A minibinder against an HTH arsR-type domain-containing protein

A histidine on a β-strand sits in the middle of this site, with acidic side chains nearby and helices to either side. It belongs to an HTH arsR-type domain-containing protein from Terrabacteria group bacterium ANGP1, and the binder is a helical protein of 70 residues. None of these designs has been made or assayed, so every structure and outcome is a computed prediction.

Target sequence: MTYIRGHYSMPRRALSKEIGLETLKSLFGSETRARLVTVFVTRPTEAFYARQLAREIGMSLTPIQRELERLHRLGIVRAEKAGREKYYRVDGQHPLLADLKGLVSKTTTLGDTLRASLGQLEGVDAAFIYGSVTQGDERPPSTIDLVILGKPDHDQLARALREAEDRQAREIHLITMTAEEWRARSEARERFTQELATSPKIFLIGDEQALRRD

Starting binder: EERLSLSEFLRLNRRLFRLLRRLVRKHGLDREAVYILILETGSFARTRREMQRYQERILRAFERAIRRRR

The binder's first helix lies against that histidine, H173, while its second meets the target helix carrying H154, A158 and R162. Each step makes several replacements in the parent sequence, meaning the best design so far, and is judged against it. Replacements are always in the binder.

1. With Y35F and I66V, predicted affinity falls sharply. Y35, in the second helix, packs among the target's A158, L161 and L174 and hydrogen-bonds to E165 and the I172 backbone. Phenylalanine lacks the hydroxyl for those bonds, while I66, in the third helix, has no lasting target contact. The variant has no reliable binding mode, so blaming the hydroxyl is only a guess.

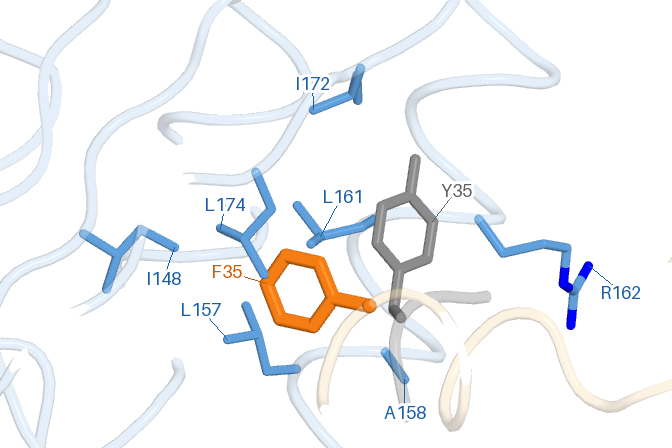
Y35F overlaid on the parent pose near A158, L161, I172 and L174, with the old side chain gray, the new one orange and target residues blue. Only one of the repeated predictions is pictured each time, with dashes for its possible hydrogen bonds; the text follows the consensus of the predictions, so the two can differ.

2. L4F and F17Y together give a much lower predicted affinity. L4, in the N-terminal loop, only grazes the target's R191 and F192, whereas F17 lies against H173 and L174. Both replacements add bulk, which may be hard to accommodate, but the model cannot place this variant with any certainty.

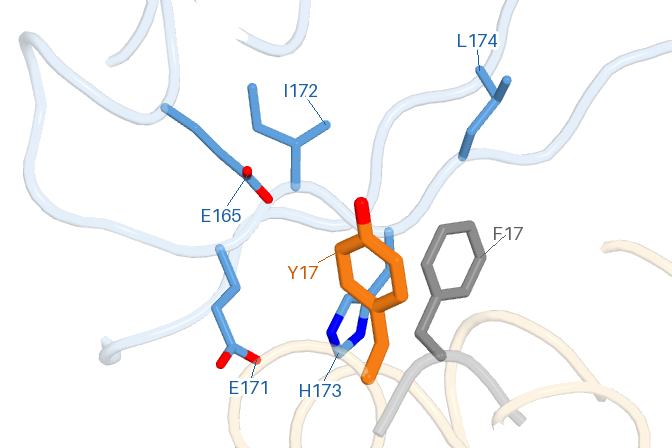
F17Y superimposed on the parent pose, beside the target's I172, H173 and L174.

3. Next come I36L and F44V, and predicted affinity drops steeply. I36 rests on the target helix at H154, D155 and A158. F44 reaches from the loop after the second helix to I175, M177, R185 and F192. Leucine changes the branching at one patch and valine offers less surface to the other. With no trustworthy complex, the two effects cannot be separated.

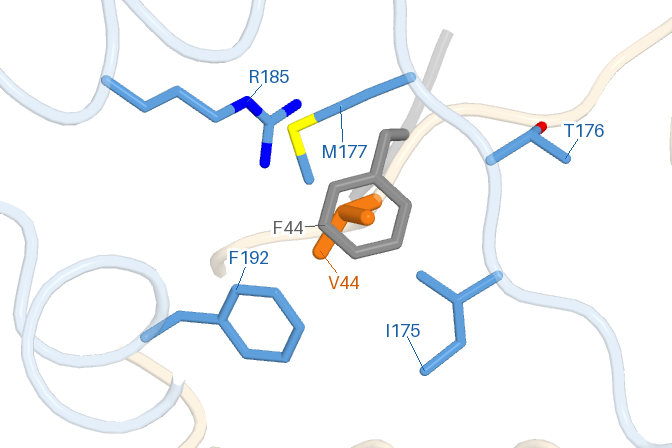
F44V with the target's I175, M177, R185 and F192.

4. For L6I, R31S and L39F, predicted affinity is far lower. Binder L6 nestles among Y130, F192, E195 and L196, R31 forms a salt bridge with D166, and L39 fits against H154, L157, L174 and T176. Serine gives up the charge, and the other replacements reshape well-packed leucines. Any of them could explain why the variant docks so uncertainly.

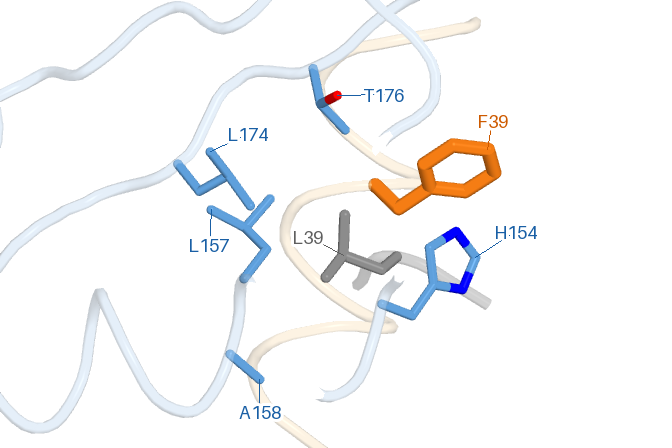
L39F laid over the parent pose, among H154, L157, L174 and T176.

5. L10Y, L39N and F44K lower predicted affinity greatly. L10 normally touches the target's Y130 and D145, and tyrosine needs more room. Asparagine and lysine bring polar groups to largely nonpolar patches, the lysine close to the target's positive R185. These are plausible costs, though no dependable structure confirms them.

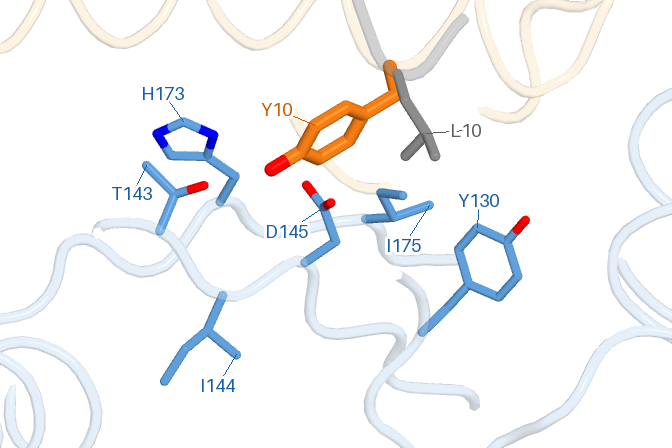
L10Y overlaid on the parent pose near Y130, D145, H173 and I175.

6. Combining F17Q, Y35F and F44V makes predicted affinity fall a long way. The variant removes the rings lying against the target's H173 and I175, along with the hydroxyl directed at E165. Its position on the target is unresolved, and the loss cannot be assigned to any one replacement.

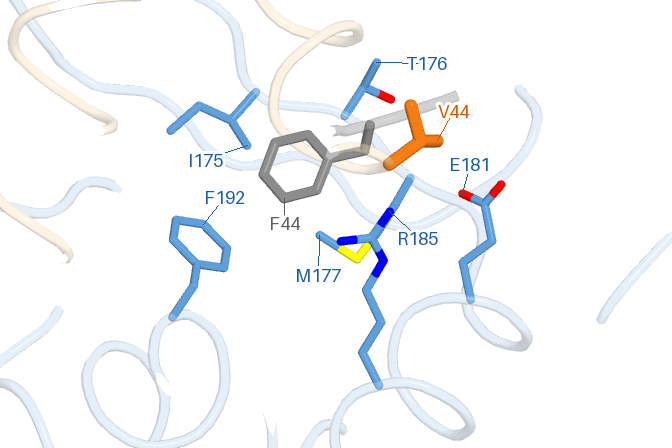
F44V superimposed on the parent pose, with I175, M177, R185 and F192.

7. With R3F and S43P, predicted affinity rises. In the N-terminal loop, R3 had formed a salt bridge with the target's E190, and F3 packs against that residue instead. Next door, binder L4 gains a backbone-to-backbone hydrogen bond with F192. S43 had only brushed E181 and P43 makes no steady contact here, though proline may stiffen its loop. Either change could be responsible, and both enter the parent sequence.

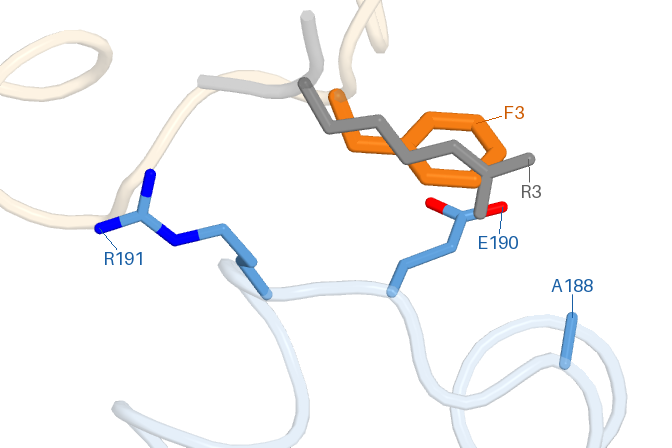
R3F beside the target's A188, E190 and R191.

8. Given L6N and Y35V, predicted affinity is much lower. Asparagine puts a polar amide where L6 meets the target's Y130, F192 and L196. Valine has neither the ring nor the hydroxyl that Y35 uses against the target helix and strand. Two well-packed positions are probably weakened at once, and no convincing complex emerges.

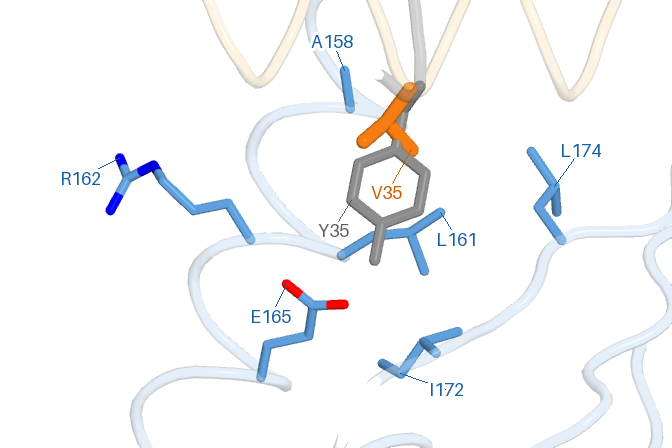
Y35V laid over the parent pose near A158, L161, E165 and L174.

9. L6M paired with Y35F brings a large fall in predicted affinity. These are milder changes at the same positions, and the binding mode is again uncertain. Methionine is nonpolar but longer and more flexible than leucine. Shape may therefore matter in the hollow by the target's F192, although the missing hydroxyl at binder position 35 confounds that reading.

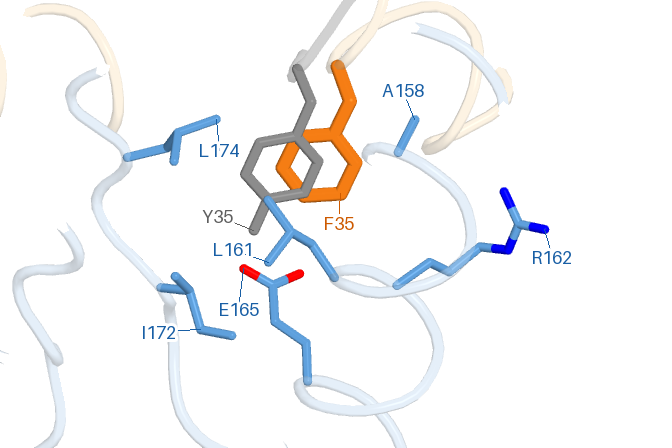
Y35F with the target's A158, L161, E165, I172 and L174.

10. After F9R, R14F and E40I, predicted affinity falls heavily. F9 packs against the target's I175 and F192, a poor setting for a charged arginine. R14 lies on H173 near the acidic D145, and E40 touches H154, so their replacements put nonpolar groups beside polar ones. These mismatches are inferred from the parent, since the variant cannot be placed reliably.

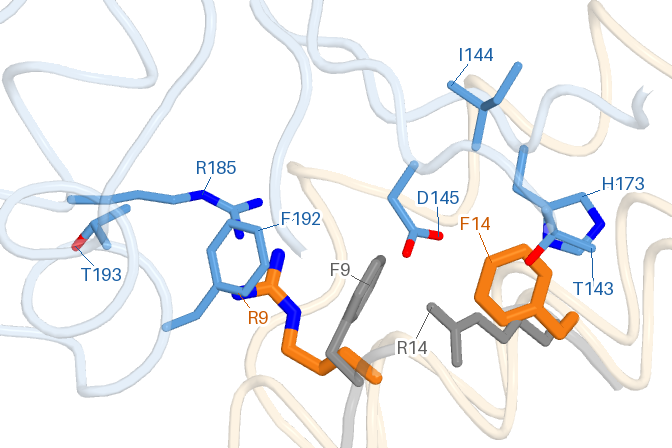
F9R and R14F overlaid on the parent pose near D145, H173, R185 and F192.

11. With F17D and Y35F, predicted affinity is lower, though the complex stays defined. D17 packs against and hydrogen-bonds to the target's H173, but loses the L174 contact and brings a negative charge near E171. F35 keeps the tyrosine's packing and adds R162, while the hydrogen bonds to E165 and I172 disappear. Elsewhere binder D30 gains a salt bridge with R162, L10 leaves D145 and E40 leaves H154. Repulsion and lost hydrogen bonds probably outweigh the gains. Y35F is evidently compatible with docking, so it need not explain the earlier collapses by itself.

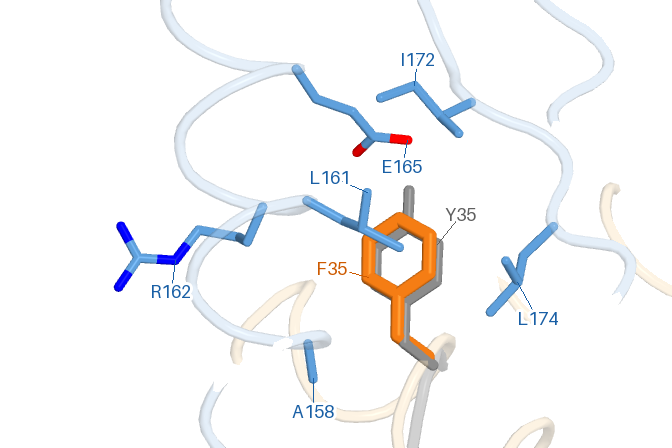
Y35F among A158, L161, R162, E165, I172 and L174.

12. For F17Q, K26E and F44P, predicted affinity is higher. Q17 keeps the packing on the target's H173 and hydrogen-bonds to the L174 backbone, without aspartate's charge. P44 touches M177 where F44 touched I175, and retains the backbone hydrogen bond to R185. Position 26 has no steady contact before or after. Salt bridges also shift: binder R18 takes over E171 from R21, D30 pairs with R162, and R31 adds E165, against which Y35 no longer packs. F17Q also appeared in step 6, so its companions seem to matter, and no single replacement can take the credit. All three are carried forward.

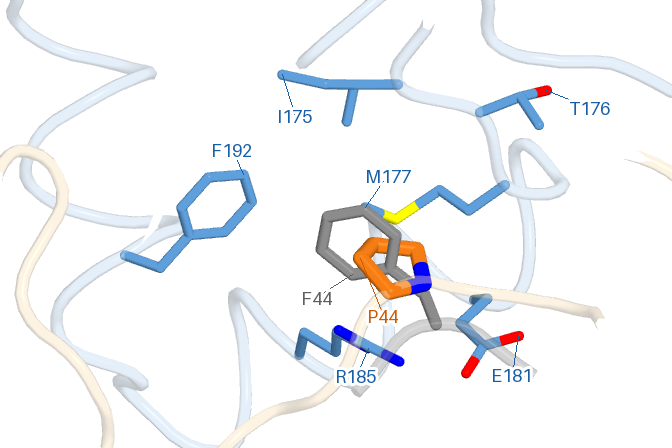
F44P with the target's I175, M177, E181 and R185.

13. S5H and R31Y send predicted affinity sharply down. S5 makes only glancing contact with R191, F192 and E195, but R31 packs on R162 and now bridges to both E165 and D166. Tyrosine cannot supply that positive charge, which makes it the likelier cause, although there is no credible docked model to check.

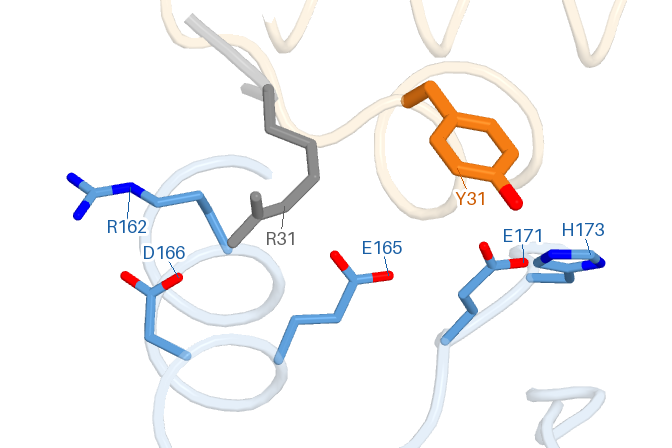
R31Y superimposed on the parent pose near R162, E165 and D166.

14. Under L4F, R14E and L39I, predicted affinity is far lower. R14 forms a salt bridge with the target's D145 in this parent, so glutamate would turn attraction into repulsion. Isoleucine alters the fit against L157 and L174, and phenylalanine enlarges the residue whose backbone bonds to F192. The variant's placement is too uncertain to apportion the loss.

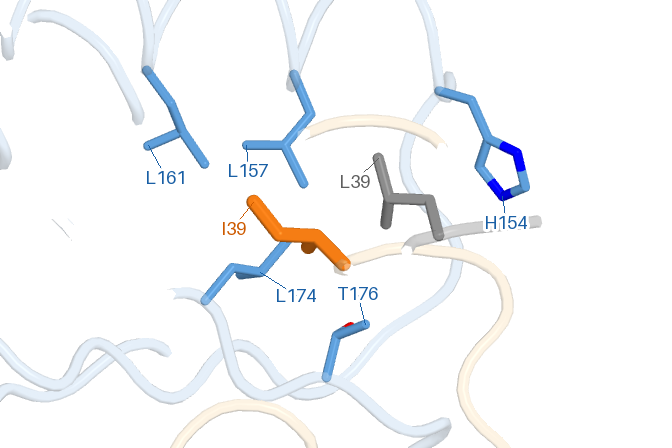
L39I laid over the parent pose, among H154, L157, L174 and T176.

15. L4E, E40G and P44D reduce predicted affinity steeply, leaving no well-defined complex. The parent's contacts explain little here, since L4 binds through its backbone and E40 hardly reaches the target's H154. Glycine may loosen the second helix, and aspartate gives up proline's rigidity and its nonpolar surface against M177.

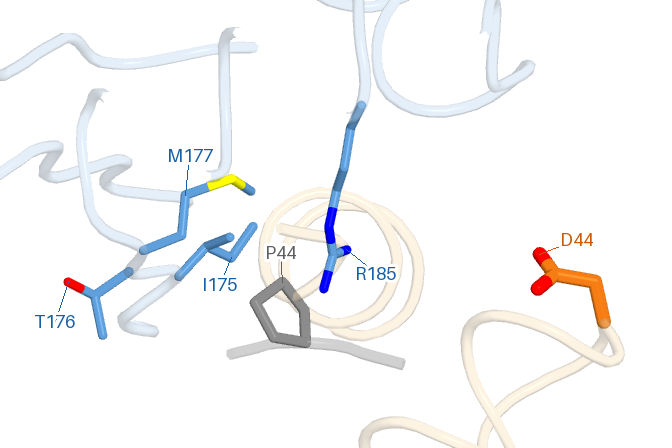
P44D overlaid on the parent pose near I175, T176, M177 and R185.

16. With S5D, R31P and E32R, predicted affinity falls far below the parent's. S5 is only lightly engaged. Proline removes R31's salt bridges to E165 and D166, while E32R puts a positive charge where glutamate had paired with the target's R162. Spoiled charge pairing is a reasonable explanation, but the variant finds no secure docking position.

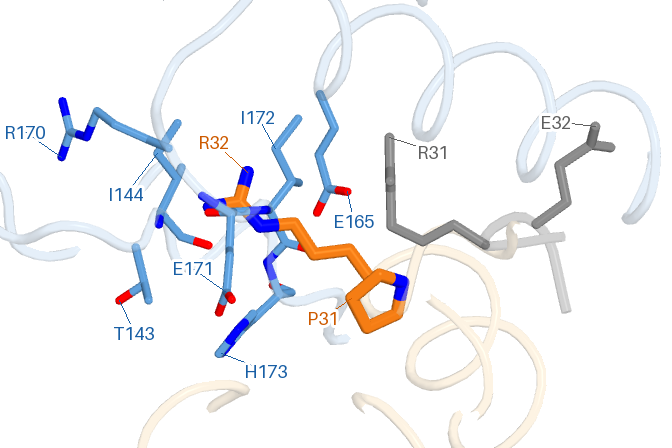
E32R and R31P superimposed on the parent pose, with the target's E165, E171, I172 and H173.

The best design is the one from step 12, carrying R3F, F17Q, K26E, S43P and F44P. Its modelled interface is well defined, and its predicted affinity is much higher than that of the starting binder.

Final binder: EEFLSLSEFLRLNRRLQRLLRRLVREHGLDREAVYILILETGPPARTRREMQRYQERILRAFERAIRRRR

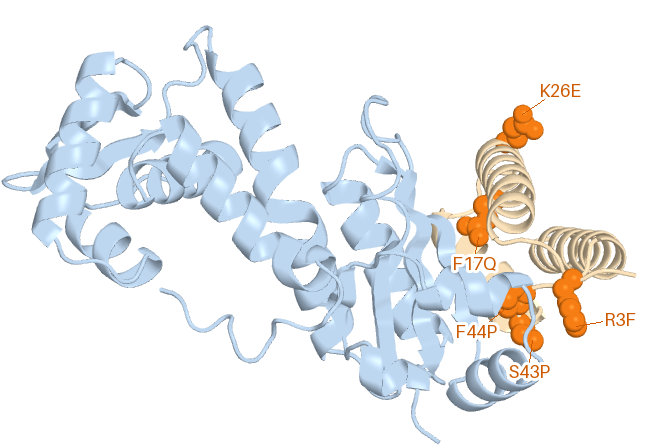
The final complex, with the target pale blue, the binder pale orange and the side chains that differ from the start as orange spheres.

The predictions favor nonpolar side chains of the original shape at the main packing sites: binder L6, F9 and L10 against the target's Y130, I175, F192 and L196, and I36 and L39 against H154, L157, A158 and L174. Between them, they favor tyrosine at 35, which both packs and hydrogen-bonds to E165 and the I172 backbone. The best model also has a neutral glutamine at 17 bonding to the target strand, phenylalanine at 3, and prolines at 43 and 44, so a large ring at 44 is not essential.

Around this packing, the models favor complementary charges: binder arginines at 14, 18, 21, 31 and 46 for the target's D145, E171, E165, D166 and E190, and acids at 30 and 32 for R162. They argue against reversing those charges, placing an acid at 17, or putting polar groups at 6, 9 and 39. Since no replacement was tried alone, these preferences are inferred from combinations.